Fitting an antibody to an arginine-rich surface

Arginine poses a double problem for a binder: its tip is charged and costly to take out of water, while its stem and flat faces offer surface to pack against. Arginines are plentiful at this site on the anaerobic benzoate catabolism transcriptional regulator from Bacteroidota, where they mingle with tyrosines, valines and a few acids.

Target sequence: MNDILYRIGRRIVQIRTERGISQQDLAARCNFEKSNMSRIEYGRTNMTLVTLLTISRALGVKLRDLVDVE

The starting binder is an antibody Fv: VH: QVQLQQSGPRLVRPSQTLSLTCAISGDSISKPLSYWSWIRQSPSRGLEWLGRTYWDGEWNNDYAVSVKSRITVNPDTSRNQFTLQLNSVTPEDTALYYCARVQEIFKGRGLEKSFYWGQGTLVTVSS VL: QSALTQPASVSGSPGQSITISCTGTSSDIGDLSPVNWYQQHPDKAPKVLLYEDSKRPSGVSSRFSGSKSGNTASLTISGLQAEDQADYHCSSRTDDGLVVFGGGTKLTVL

Predicted complex (target, then binder):
Amino acid sequence: MNDILYRIGRRIVQIRTERGISQQDLAARCNFEKSNMSRIEYGRTNMTLVTLLTISRALGVKLRDLVDVE
Amino acid sequence: QVQLQQSGPRLVRPSQTLSLTCAISGDSISKPLSYWSWIRQSPSRGLEWLGRTYWDGEWNNDYAVSVKSRITVNPDTSRNQFTLQLNSVTPEDTALYYCARVQEIFKGRGLEKSFYWGQGTLVTVSS
Amino acid sequence: QSALTQPASVSGSPGQSITISCTGTSSDIGDLSPVNWYQQHPDKAPKVLLYEDSKRPSGVSSRFSGSKSGNTASLTISGLQAEDQADYHCSSRTDDGLVVFGGGTKLTVL
Repeated sequence: MNDILYRIGRRIVQIRTERGISQQDLAARCNFEKSNMSRIEYGRTNMTLVTLLTISRALGVKLRDLVDVE
Repeated sequence: QVQLQQSGPRLVRPSQTLSLTCAISGDSISKPLSYWSWIRQSPSRGLEWLGRTYWDGEWNNDYAVSVKSRITVNPDTSRNQFTLQLNSVTPEDTALYYCARVQEIFKGRGLEKSFYWGQGTLVTVSS
Repeated sequence: QSALTQPASVSGSPGQSITISCTGTSSDIGDLSPVNWYQQHPDKAPKVLLYEDSKRPSGVSSRFSGSKSGNTASLTISGLQAEDQADYHCSSRTDDGLVVFGGGTKLTVL
């Protein structure tokens, strides 16, 4: 498994749950299918930087807040 | 310290519903990045993951294909516990049942996992 | 039948290294399916030795190491000790997000 993709996905989950945003709600904000959001959150897809930027804006955070993981 | 304490009957008759409870102390069942599972073990089939419940802004469930028509895993936030219900049991459901937690924790930029197990409950399905 | 295949038993002498394999289909244990390894002594709950193929939780000896190549994961125990005699299980998270286990391996320390 690619650890960076998984860790970014888990950071997304951390941030959205702290803000009371469900996976379905975040997917809707990004205009993603729920299944695509699930794959992102479990690190099962290699998403683009544009996709990450879209997610960060939907969450009200900076892109760096999503990718600052080891 | 987080602890998982199991309770429930040890003998269930065929065709009835098997019900077990896992009580949680030391943390909340609603903690994000925590996954609350039921796992069973028998000599004939070894370890089997049955399903889980978890909170990620809404309650979610995942169930093993082999039991999904008969299983329900419910959180109970007011009692800080979760339950297993397995309907229409047969002697093949005789097993040692465990509840378990997987928790993901960010330590700064690093993601770590912690694992917790209940003590196990041997359930016999027999007439 | 178990979704993942492990040898039924392995044995080794104190001080030796042994390896236990865990194999399945690409949907059950492929590249993006993280593997856990568990040690289980008699009458005890399983204890996680490794997760995400090769990571050790706090308190697990560095004598336990893991790898995965293709659809086969491996647990290696180096410097075998008498207390390593136990059952060993593997699990993986499948493409569908479910969990499957191997059939288990009984390790005997001679």

All structures here, and all effects on binding, come from computation rather than experiment. Heavy and light chain residues carry the prefixes H: and L:, target residues have none, and numbering is sequential along each chain. Each mutant is made from, and compared with, the best design so far, called the parent sequence.

Introducing H:E104D into the binder decreases its predicted affinity for the target. The original glutamate, in CDR-H3, forms a salt bridge with R10 and a hydrogen bond to Y6. Aspartate keeps the charge but is one carbon shorter, so reach may matter, although the mutant's placement is too uncertain to confirm this. Glutamate stays.

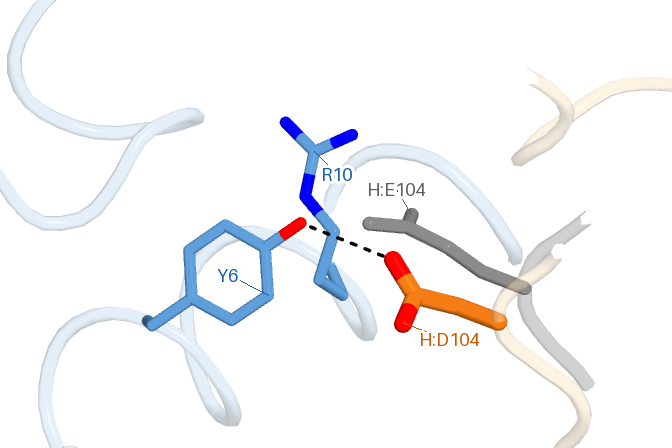
H:E104D beside target Y6 and R10, with the old side chain gray, the new one orange and target residues blue. Here and below, any dashes link polar atoms that lie close in one sampled model; some don't hold up in repeat predictions, and the text doesn't count them.

In the model, H:L33E renders the binder less sticky toward the target. This CDR-H1 leucine rests against V13 and Q14 on a target helix. The mutant has no dependable modelled position, but a plausible cost is putting a charge against nonpolar valine. Leucine is retained.

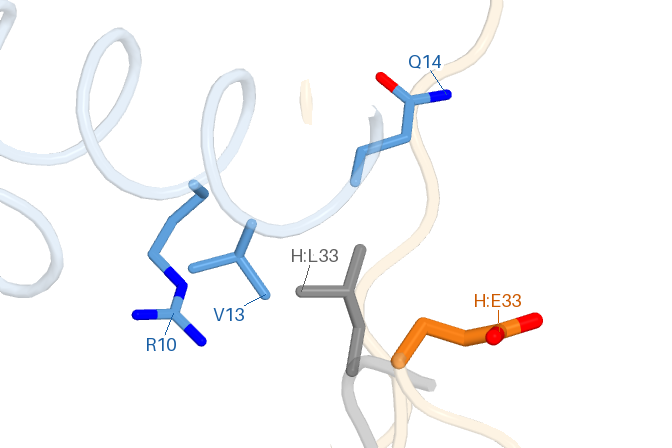
H:L33E with target R10, V13 and Q14.

L:G97D is expected to leave the antibody binding more tightly. Glycine at this CDR-L3 position makes no lasting contact, whereas aspartate lies against Y42 and forms a salt bridge with R44. The gain probably comes from giving an idle position a polar side chain that can reach the arginine. This mutant becomes the parent sequence.

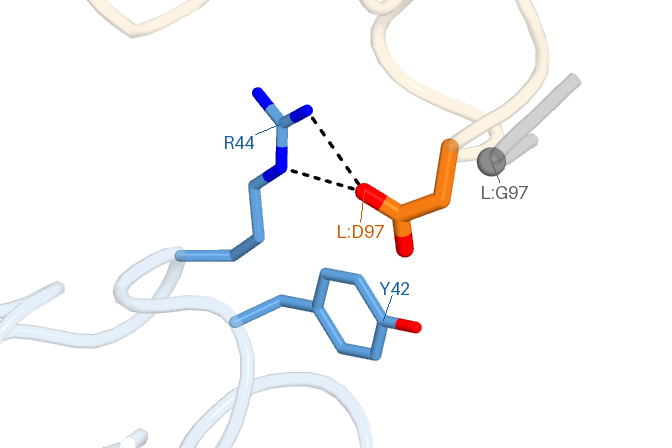
L:G97D with target Y42 and R44.

Introducing H:Y35I + H:E104W + L:D53R + L:R93L greatly decreases predicted affinity. In the parent sequence, H:Y35 and H:E104 make polar contacts with R10, L:R93 engages Y6 and Y42, and L:D53 only grazes M1. The mutant cannot be placed reliably. Stripping R10 of polar partners while adding an arginine near a basic surface could explain the loss, but no single replacement can be blamed, and none is kept.

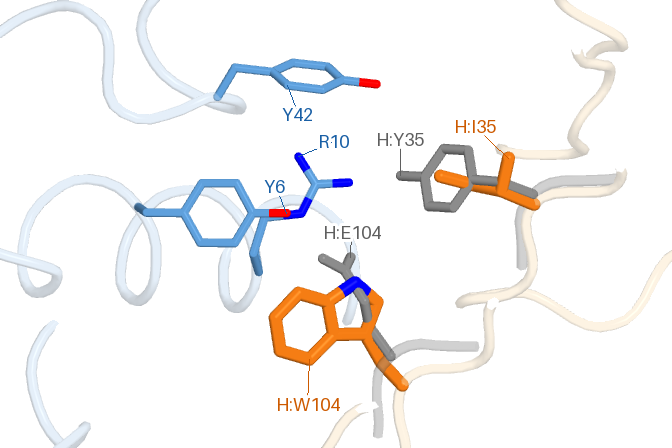
H:E104W + H:Y35I, laid onto the parent sequence's pose, with target Y6, R10 and Y42.

By the calculation, L:E52D makes the binder neither more nor less sticky. The CDR-L2 glutamate pairs with R7 but also sits near the like charge of D3. Aspartate loses the salt bridge and remains near D3, which suggests that this bridge contributes little overall. The parent sequence stands.

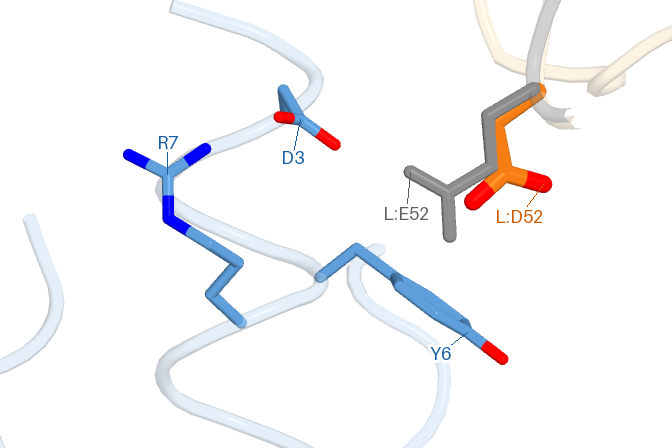
L:E52D with target D3, Y6 and R7.

H:P32A is predicted to leave binding about as tight as before. Proline and alanine both touch T17 from CDR-H1, so a small nonpolar side chain seems sufficient, with or without the ring. The replacement is not carried forward.

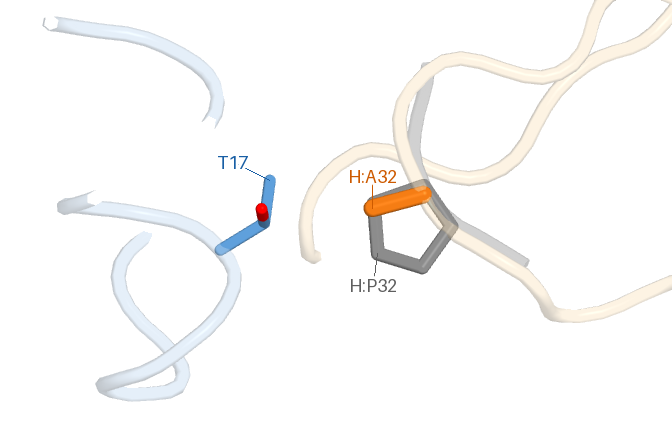
H:P32A with target T17.

Introducing H:F106W increases the computed affinity. Both aromatic side chains, projecting from CDR-H3, lie against R10, R11, Q14 and V69. The larger indole probably covers this patch more fully, and its electron-rich face suits neighbouring arginines. Contacts also shift elsewhere: H:R52 gains a hydrogen bond to Y42, H:D56 trades a backbone hydrogen bond with R16 for contacts at S22 and Q23, and H:E104 loses its bond to Y6. Tryptophan joins the parent sequence.

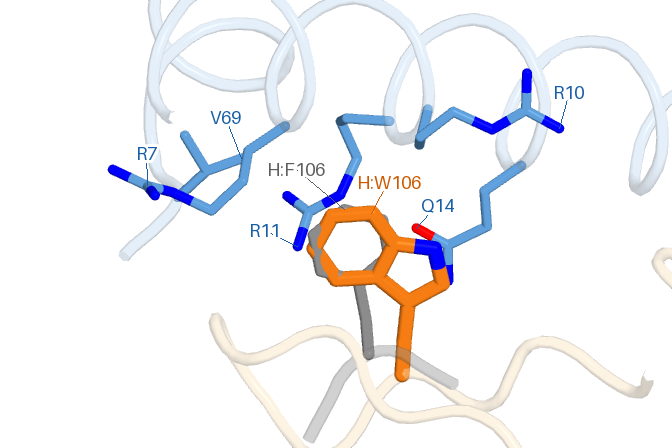
H:F106W with target R7, R10, R11, Q14 and V69.

As modelled, L:V99P leaves the binder about equally sticky. Neither residue at this CDR-L3 position holds a steady contact with the target. Nearby, L:S27 and L:S33 gain hydrogen bonds to R44 and L:P34 meets Y6, while L:D97 loses a bond to S38. These shifts bring no clear net benefit, and the parent sequence is unchanged.

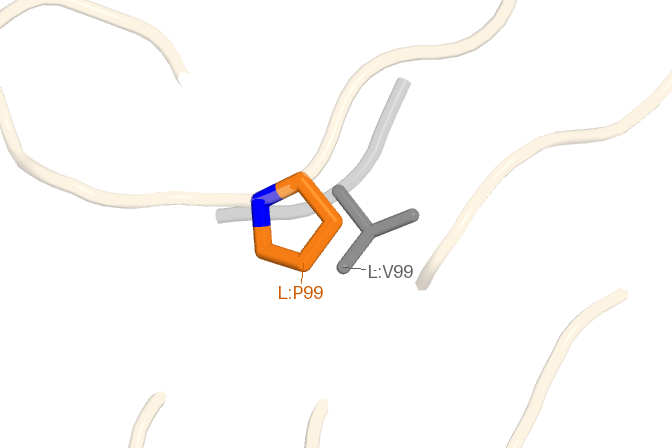
L:V99P, with no target residue close enough to be drawn.

H:L33V is expected to leave the antibody binding less tightly. Valine still touches V13 but no longer reaches Q14, and CDR-H2 loses contacts with Y42 and S22. Together with the glutamate result, this suggests that the position needs both nonpolar character and the length of leucine, which stays.

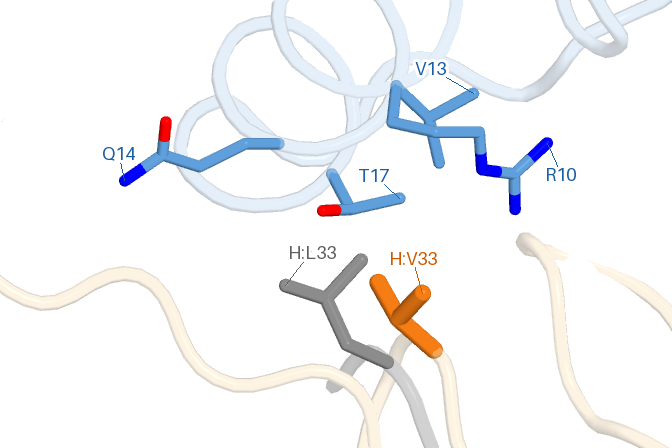
H:L33V with target R10, V13, Q14 and T17.

Introducing H:W106F + H:K107T + L:D31G + L:P34L lowers predicted affinity. Phenylalanine keeps R10, R11 and Q14 but lets go of V69. Position H:107 has no stable contact either way, and L:D31G removes only a glancing touch on N2. Leucine at L:34 reaches Y6, where proline merely brushed R44. The smaller aromatic ring is a reasonable suspect, given the earlier comparison at H:106, but the other effects cannot be separated. The set is dropped.

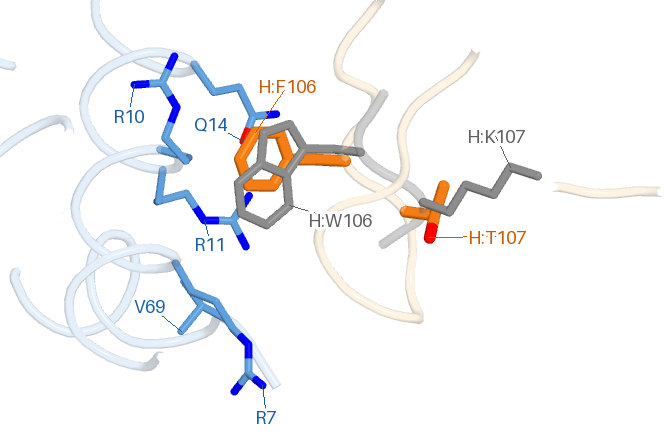
H:W106F + H:K107T with target R7, R10, R11, Q14 and V69.

In the prediction, H:W106Q + L:P34Y + L:R93F + L:T94I renders the binder less sticky. Of the patch that tryptophan covers, glutamine retains only Q14. The replacements at L:93 and L:94 lose backbone hydrogen bonds to R44, and H:L33 comes away from V13 and Q14. The new L:Y34 meets Y6 and bonds to the backbone of Y42 and G43, apparently too little to offset the losses. None of these is adopted.

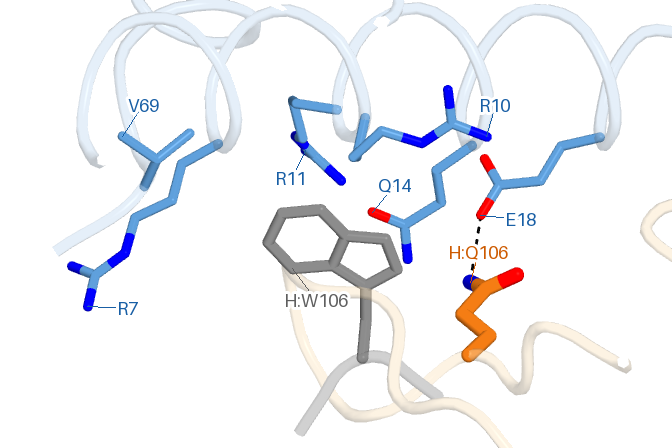
H:W106Q with target R7, R10, R11, Q14, E18 and V69.

H:W55N + L:S33E + L:P34L + L:V99P is predicted to tighten binding. In CDR-L1, serine and proline only skimmed R44. Now L:E33 forms a salt bridge with R44 and touches M1, while L:L34 settles against M1 and Y6. Position H:55 stays marginal to T17, L:99 still has no lasting contact, and H:D56 gives up S22 and Q23.

The CDR-L1 pair offers the likeliest explanation, matching an acid to arginine and a hydrophobic side chain to methionine and tyrosine. Neither is tested alone, however, and L:P34L also appeared in a mutant that fared worse. All four replacements enter the parent sequence together.

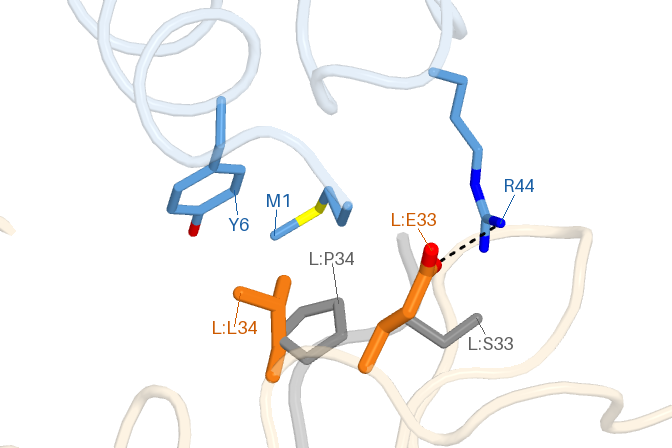
L:P34L + L:S33E with target M1, Y6 and R44.

Introducing H:W106F alone decreases the computed affinity. Phenylalanine again holds R10, R11 and Q14 while losing V69. This reversal isolates the position in the new background and supports the inference that the broader ring fits the patch better. Tryptophan is retained.

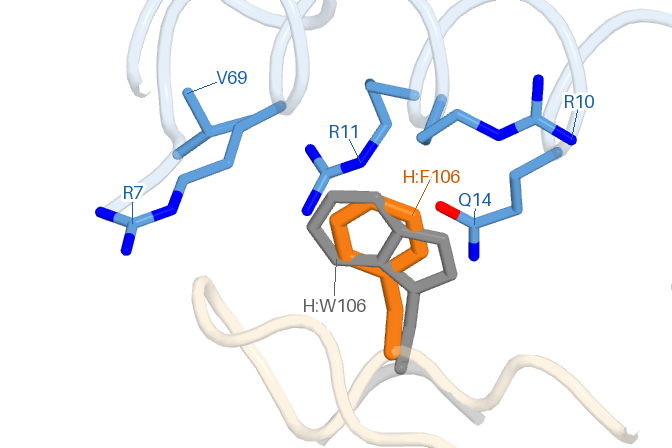
H:W106F with target R7, R10, R11, Q14 and V69.

In the model, L:D97N makes little difference to how sticky the binder is. Asparagine preserves the packing against Y42 and offers R44 a hydrogen bond in place of the salt bridge. A polar group of this size therefore seems adequate without a charge, at least with L:E33 also pairing with R44. The parent sequence keeps aspartate.

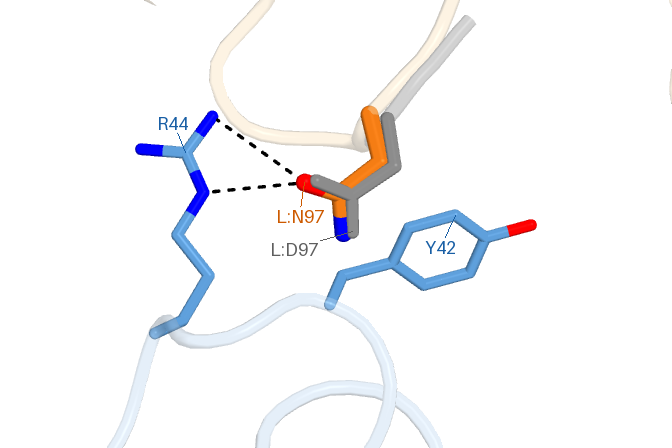
L:D97N with target Y42 and R44.

H:Y35G + H:D56Y + L:D95N + L:D97I is expected to leave the antibody binding far less tightly. Glycine removes the hydrogen bond from H:35 to R10. Tyrosine at H:56 touches V13 and makes a backbone hydrogen bond to R16, but forfeits the salt bridge. Isoleucine at L:97 lies against S38, R39 and Y42 without pairing with R44, and L:95 remains peripheral. Added packing apparently cannot make up for withdrawing polar partners from several arginines, though the individual costs are unknown. The mutant is discarded.

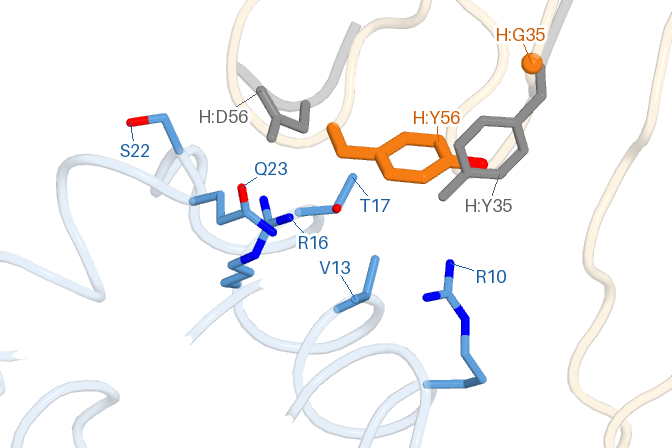
H:D56Y + H:Y35G with target R10, V13, R16, T17, S22 and Q23.

The best design overall carries H:W55N + H:F106W + L:S33E + L:P34L + L:G97D + L:V99P. Its predicted binding is far better than that of the starting antibody, and its interface is modelled with confidence.

Final sequence: VH: QVQLQQSGPRLVRPSQTLSLTCAISGDSISKPLSYWSWIRQSPSRGLEWLGRTYNDGEWNNDYAVSVKSRITVNPDTSRNQFTLQLNSVTPEDTALYYCARVQEIWKGRGLEKSFYWGQGTLVTVSS VL: QSALTQPASVSGSPGQSITISCTGTSSDIGDLELVNWYQQHPDKAPKVLLYEDSKRPSGVSSRFSGSKSGNTASLTISGLQAEDQADYHCSSRTDDDLPVFGGGTKLTVL

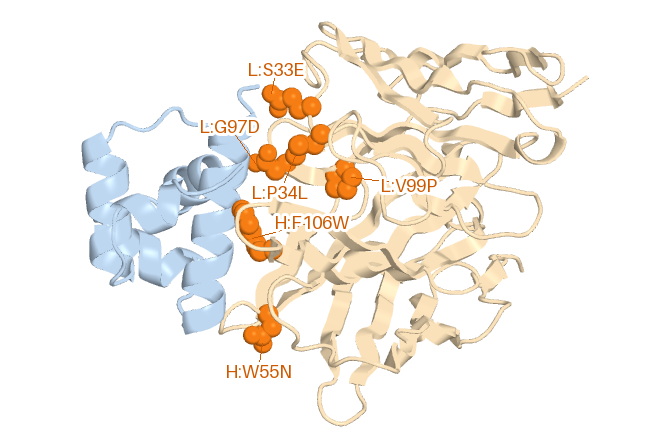
The whole final complex, with the target pale blue, the binder pale orange and side chains that differ from the start as orange spheres.

For this target, the predictions favor polar partners for the arginine tips, with well-sized nonpolar side chains alongside. On the heavy chain, that means a broad aromatic at H:106 over R10, R11, Q14 and V69, leucine at H:33 against V13 and Q14, and the full reach of glutamate at H:104 toward R10. The favored design also keeps H:Y35 bonded to R10, H:D56 paired with R16, and H:R109 paired with D68 and E70, although their separate contributions are untested.

On the light chain, the predictions favor aspartate or asparagine at L:97 beside Y42 and R44 and, on evidence from a combined mutant only, an acid at L:33 with leucine at L:34. The replacements tried at H:32, L:52 and L:99 matter little by themselves. The same predictions argue against shrinking H:106, shortening H:104, shortening or charging H:33, and trading several of the arginines' polar partners for hydrophobic bulk.